The target is an ATP-binding protein from Bacillales.

Target sequence: MKFTLNVNPDTQAIAFVDQVMDNYANVYNLPYKKELRFVVHELVINAVEAMGKIDACSEKEIQIHVYQSNEEIKVTVTDEAKGIAENDWDKVLQYDLNELDYSDRGRGLFFVKNMVDDIWFEHISETKFLVGISKKIYINEGL

Starting nanobody, numbered sequentially along the chain: DVQLVESGGGLVQPGGSLRLSCAASESISKFYVMAWYRQGPGEQRELVAVIMLGGITEYADSVKGRFTISRDNAKNMVYLLMSNLRPEDTAVYYCNRGMRPPWGQGTQVTVSS

Folding the sequences together gives this model.
């Protein structure tokens, strides 16, 4: 199972993606529906907020890619903003930046990390930044 | 610490084709993103093509319809099939999992007019 959403970097897109993820989780009766909803919501908000800081963002988009196997769900969110500097990646995962009143991108990623099995970042190009997560969904074969 | 070795470059005439290969020192099945980049003479390194786990691909506008990225996780290989090559495609081509070190030696593609 796989699908891709290309959305405008605005608040209506956040609500739209939320509804798509809820429907997806319900139709496929996924475990961790609330966690999946929270995680994707946080990734998309971070992308929308980062895109709001750039001029001419109306011509740019956010891409959400969802891939599901029998064993896991993977989600990537790619935006066209600056991203998170490589030497800050550990910091955004180790601290609740909302409690620290950080204004930098990466708020909520500490909580995302604690809800998923893996989270990673990549600067795909000078203008494209990716955040990805994976979550195991099929851990019991002994029924 | 994965090592990536690019190969398959060479001299080709405009309109020609080449297939680039990237051999990884360890399993690429754990890498969600693999990509090809290129750097022309006096230019910055730029993204050419991306393949994500699940087979989702994206291309730079300058190569759409001419280049095809693929991956073979069982063989730990990533490929770039280039067709209808143009002089502006002349560059050193690199594979990586992101635009960050370490970089391999790359493979030179030269399209002579």
């Amino acid at each position: 199972m796989k699908f891709t959403l290309n959305v405008n970097p605005d608040t209506q897109a956040i609500a739209f993606v939320d509804q798509v993820m809820d429907n997806y989780a319900n139709v496929y009766n996924l475990p961790y529906k609330k966690e999946l909803r929270f995680v994707v919501h946080e990734l998309v908000i971070n992308a929308v907020e980062a895109m709001g800081k750039i001029d001419a963002c109306s011509e740019k988009e956010i891409q959400i890619h969802v891939y599901q196997s029998n064993e896991e769900i993977k989600v990537t969110v790619t935006d066209e903003a600056k991203g998170i500097a490589e030497n800050d990646w550990d910091k955004v995962l180790q601290y609740d930046l909302n409690e620290l009143d950080y204004s930098d991108r990466g708020r909520g990623l500490f909580f995302v990390k604690n809800m998923v099995d893996d989270i990673w970042f990549e600067h795909i190009s000078e203008t494209k930044f990716l955040v990805g997560i994976s979550k195991k969904i099929y851990i019991n074969e002994g029924l | 610490d994965v090592q990536l070795v690019e190969s398959g470059g060479g001299l080709v005439q405009p309109g020609g084709s080449l297939r680039l290969s990237c051999a990884a020192s360890e399993s690429i099945s754990k890498f969600y993103v693999m990509a090809w980049y290129r750097q022309g003479p006096g230019e910055q390194r730029e993204l050419v093509a991306v393949i994500m786990l699940g087979g989702i691909t994206e291309y730079a506008d300058s190569v759409k319809g001419r280049f095809t990225i693929s991956r073979d996780n069982a063989k730990n290989m990533v490929y770039l099939l280039m067709s209808n090559l143009r002089p502006e495609d002349t560059a050193v081509y690199y594979c990586n999992r992101g635009m960050r070190p370490p970089w391999g030696q790359g493979t030179q593609v030269t399209v002579s007019s």

Every structure and outcome here is a computed prediction, and none comes from an assay.

What happens with G98E, in the binder's CDR3, where the glycine only grazes the target's E122 and H123? The design ranks worse, so the starting sequence remains the baseline, the best design so far. The variant has no reliable pose, but a glutamate here may be crowded, or repelled by the target's E122.

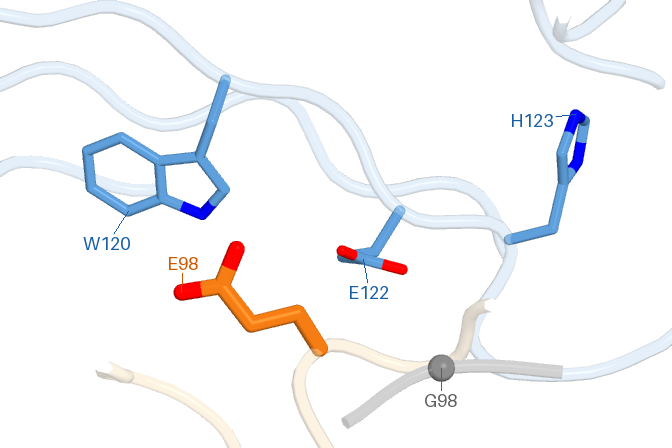
G98E laid onto the earlier pose, with the old residue gray, the new one orange, and target W120, E122 and H123 blue. Each close-up shows one of several predicted models, with close polar atoms joined by dashes; the text counts only contacts that most of the models share.

How does the binder fare with L53E and M99W together? In CDR2, L53 rests against the target's K74. In CDR3, M99 lies against target S125 and E126 and shares a backbone hydrogen bond with H123.

The pair brings a predicted gain and enters the baseline. E53 keeps the contact with target K74 and adds a salt bridge, while W99 retains the methionine's interactions and also packs against H123. The binder's V33 now meets target E122. Charge pairing and a broader side chain could both help, though this step cannot separate them.

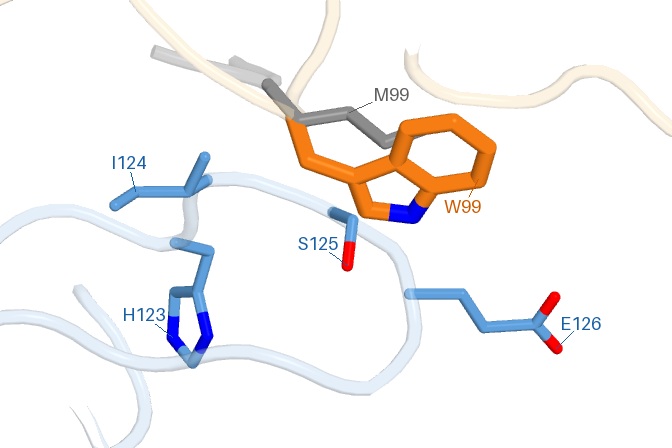
M99W beside target H123, I124, S125 and E126.

What about Y32R and V33I in CDR1? Y32 hydrogen-bonds to the target's D118 and leans on W120, while V33 touches E122. This step ranks better, and both changes are kept. R32 forms a salt bridge with target D118 and stays against W120, although it sits near the like charge of K74. I33 reaches target I124 as well as E122. The ion pair, the added hydrophobic contact or both may be responsible.

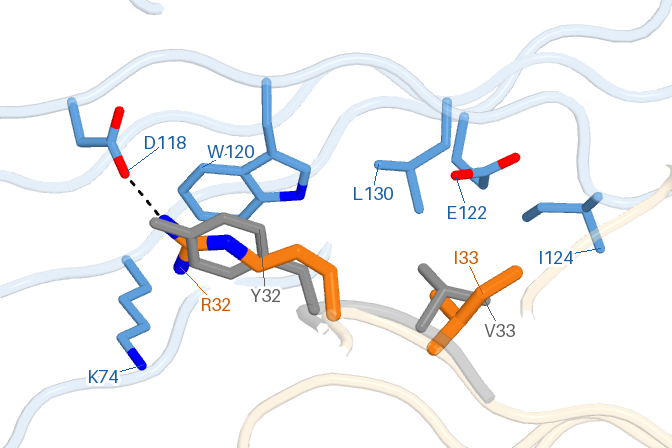
Y32R and V33I with target K74, D118, W120, E122 and I124.

Does R32F help or hurt, given that the arginine pairs with target D118 and covers W120, but lies close to K74? It is predicted to weaken binding, and R32 stays. Phenylalanine packs against the target's T76 and W120 but offers D118 no polar partner. That loss seems to outweigh any relief from repulsion.

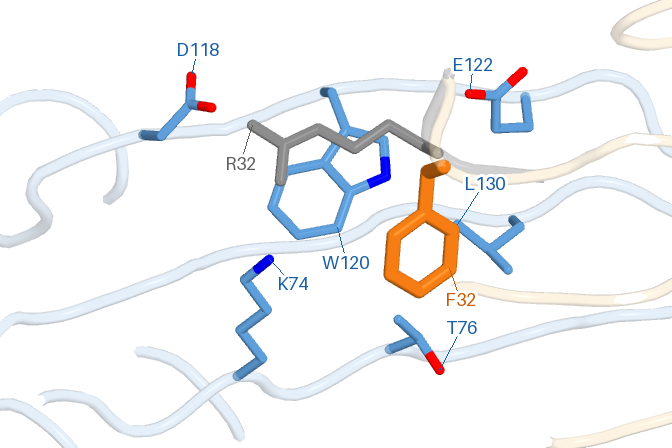
R32F among target K74, T76, D118 and W120.

What does I33P do, where the isoleucine sits against the target's E122 and I124? The result is a predicted loss, so I33 is retained. Proline touches the same residues, and the contacts do not explain the difference. Its ring may constrain the CDR1 backbone unfavorably.

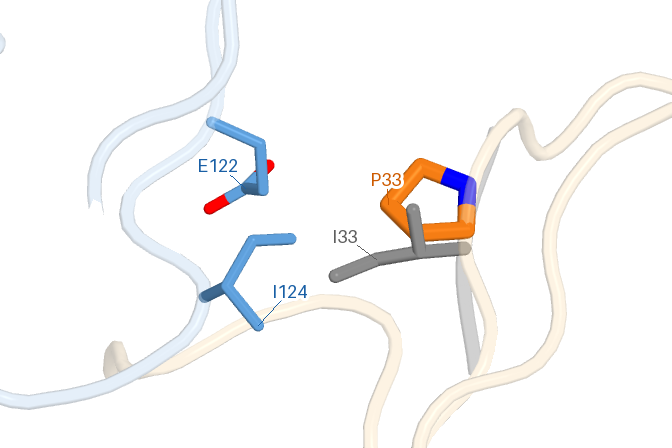
I33P next to target E122 and I124.

In CDR2, I56 rests on the target's H65, so what follows from I56Y? The change is predicted to strengthen binding and joins the baseline. Tyrosine contacts target K2, F3, H65 and V66, and hydrogen-bonds to the backbones of F3 and V66. The binder's M52 and R100 also gain packing. A large ring with a polar tip probably suits these strands, which offer both surface to cover and groups to bond with.

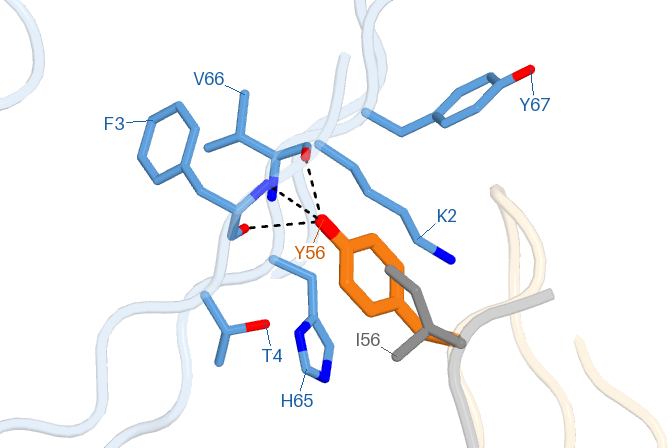
I56Y with target K2, F3, H65 and V66.

What if E53D is combined with R97D? E53 has a salt bridge to the target's K74 and, in this baseline, also touches W120. R97, in CDR3, scarcely reaches target E122.

The design ranks far worse and cannot be placed with confidence, so neither change is kept. The shorter D53 might struggle to reach target K74, and D97 could put negative charge near E122, but either change might account for the loss.

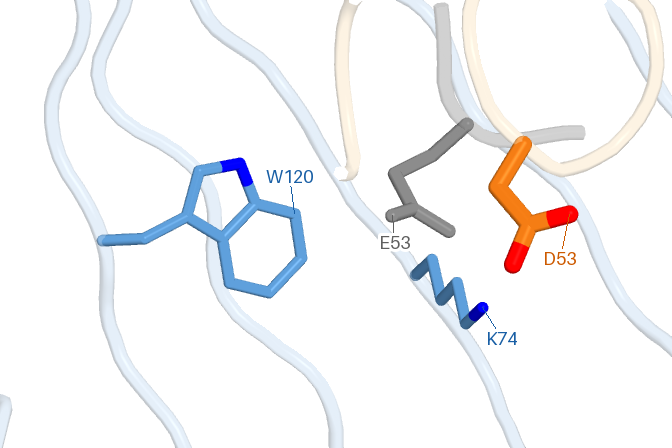
E53D laid onto the earlier pose, near target K74 and W120.

How does G54D turn out, at a CDR2 glycine whose backbone hydrogen-bonds to the target's K2? It yields a predicted gain and is carried forward. In place of that bond, aspartate hydrogen-bonds to target H65 and packs against Y67, while the binder's M52 loses contact with target L130. There appears to be room here for a short polar side chain.

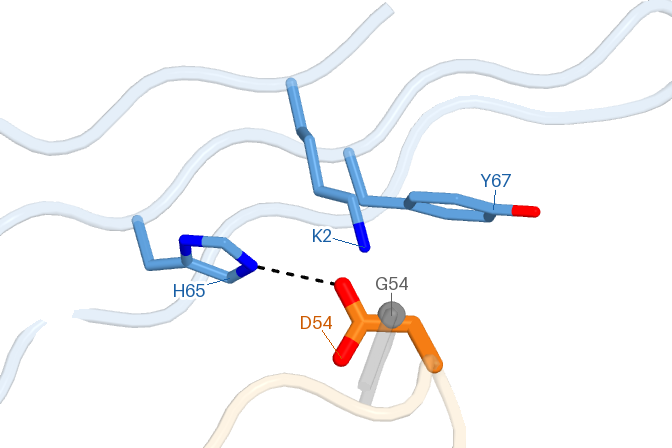
G54D with target K2, H65 and Y67.

What comes of M52I, where the methionine lies against the target's T76? The ranking is essentially unchanged, and the baseline keeps M52. Isoleucine touches target T76 and L130. Elsewhere, the binder's I33 and W99 gain contacts, while its L47 and V50 lose theirs with target I124. These shifts may simply cancel.

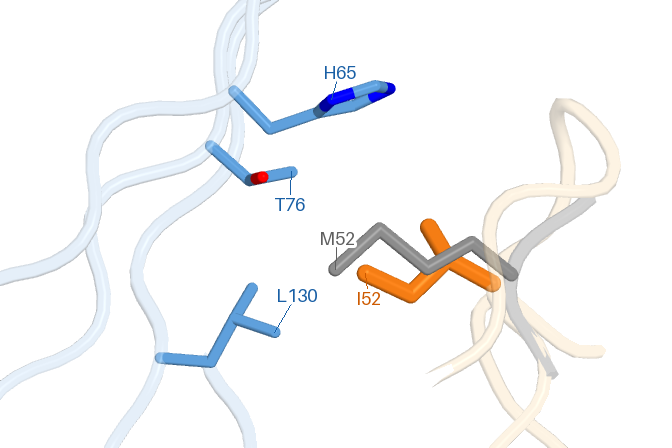
M52I beside target H65, T76 and L130.

What is the effect of E53A together with R100G? E53 pairs with the target's K74, and R100, in CDR3, forms salt bridges with target E86 and E122. The predicted loss is large, with no dependable pose, and the baseline stands. Neither alanine nor glycine can make those bridges, which is the likely cause, though each change's share is unknown.

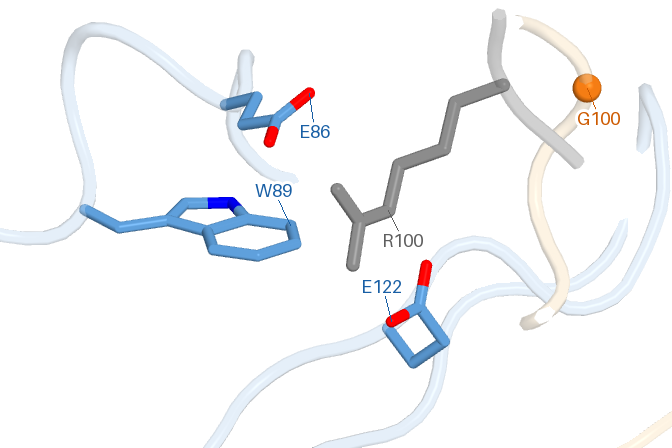
R100G laid onto the earlier pose, with target E86, W89 and E122.

How do D54N and R97K perform as a pair? D54 hydrogen-bonds to the target's H65 and touches Y67, while R97 just brushes E122. The pair ranks far worse and is dropped. N54 still meets target Y67 but lacks the bond to H65, and K97 remains at the fringe of the interface. The missing bond or charge may matter, or R97 may support the shape of its own loop.

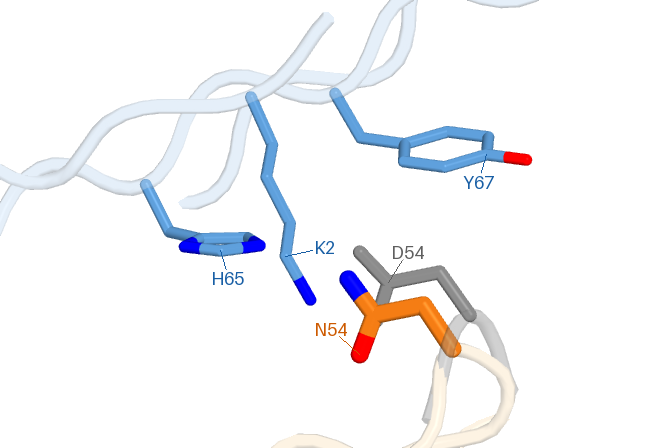
D54N near target K2, H65 and Y67.

Where do R32I and Y56R lead? R32 engages the target's D118 and W120, close to K74. Y56, as modelled in the current baseline, lies against target Q63 and H65 and hydrogen-bonds to Q63.

This step is predicted to weaken binding greatly, and both changes are discarded. With no trustworthy pose, any reason is tentative: isoleucine cannot pair with target D118, and arginine may substitute poorly for the tyrosine ring.

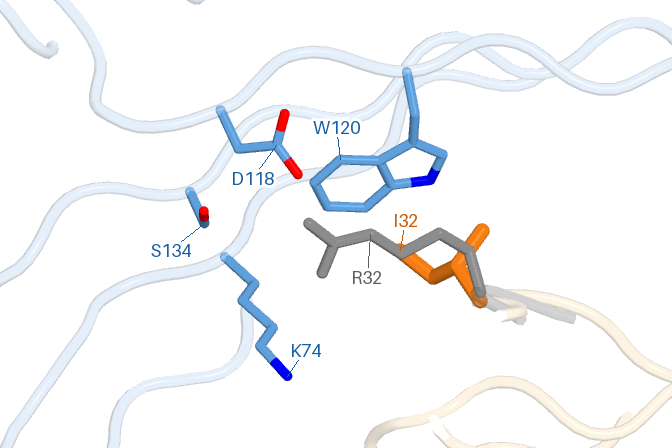
R32I laid onto the earlier pose, among target K74, D118, W120 and S134.

And R32F with D54H? The arginine bridges to the target's D118 and rests on W120, while the aspartate bonds to H65 and touches Y67. The outcome is a large predicted loss, leaving the baseline as it is. F32 packs against target T76, W120 and L130, and H54 against Y67, but the polar links to D118 and H65 are gone. The binder's R100 also loses packing against target E122. R32F alone costs less on an earlier baseline, which suggests that D54H adds to the damage.

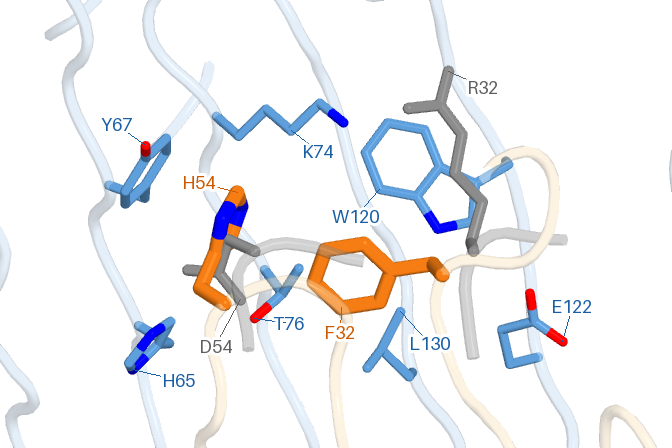
R32F and D54H with target H65, Y67, T76, W120 and L130.

What happens when R32Y restores the starting residue, replacing the arginine that pairs with target D118 and lies on W120 near K74? It ranks worse, so R32 remains. Tyrosine keeps the W120 contact and hydrogen-bonds to D118. Since the binder's I33 is unchanged, this comparison isolates position 32, and suggests that the target's aspartate is better served by a charged partner.

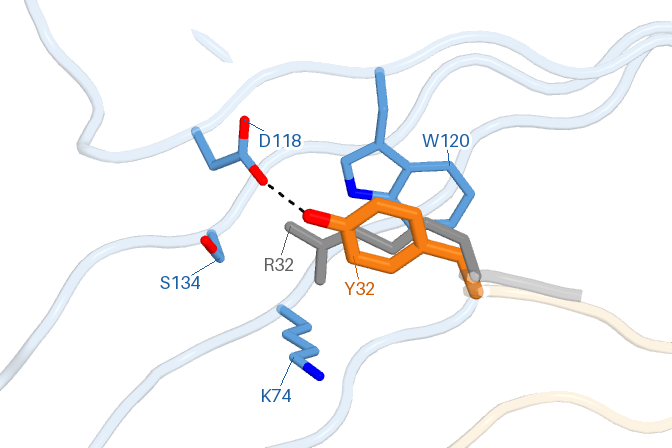
R32Y with target K74, D118, W120 and S134.

What does R100N do by itself, where the arginine packs against and forms salt bridges with the target's E86 and E122? It ranks far worse, and R100 is kept. The short, neutral asparagine makes only glancing contact with E86. This acidic patch probably calls for both reach and positive charge.

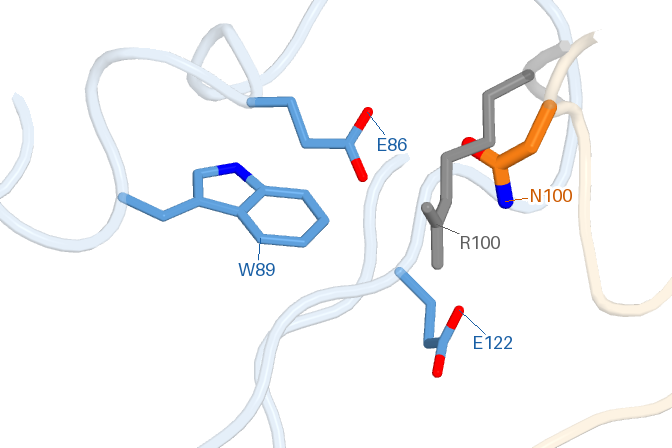
R100N beside target E86, W89 and E122.

The best design overall carries Y32R, V33I, L53E, G54D, I56Y and M99W. It ranks far better than the start, and its interface is predicted with confidence.

Final sequence: DVQLVESGGGLVQPGGSLRLSCAASESISKFRIMAWYRQGPGEQRELVAVIMEDGYTEYADSVKGRFTISRDNAKNMVYLLMSNLRPEDTAVYYCNRGWRPPWGQGTQVTVSS

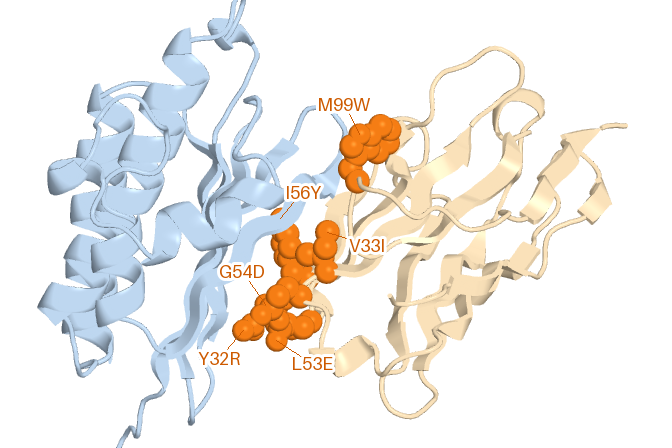
The whole final complex, with the target pale blue, the binder pale orange, and side chains that differ from the start as orange spheres.

Against this target, the predictions favor matching charges site by site. The clearest cases are the binder's R100, facing target E86 and E122, and R32, facing D118 and W120. They also favor aspartate at binder position 54 and tyrosine at 56, which combine hydrogen bonds with packing around the target's H65, although the tyrosine's other partners vary between models.

The binder's E53 pairs with target K74, I33 covers target E122 and I124, and W99 lies along target H123, S125 and E126. Each arrives with another change, so its own benefit is less certain. The binder's Y37, L47 and V50 gather around target I124, and its E58 bonds to target Q63, all untested. Position 52 accepts methionine or isoleucine.

In the binder, the predictions disfavor aromatic replacements for R32, a short neutral residue at 100, proline at 33 and glutamate at 98. Replacing D54 or R97 also calls for caution, as every paired change that does so brings a large predicted loss.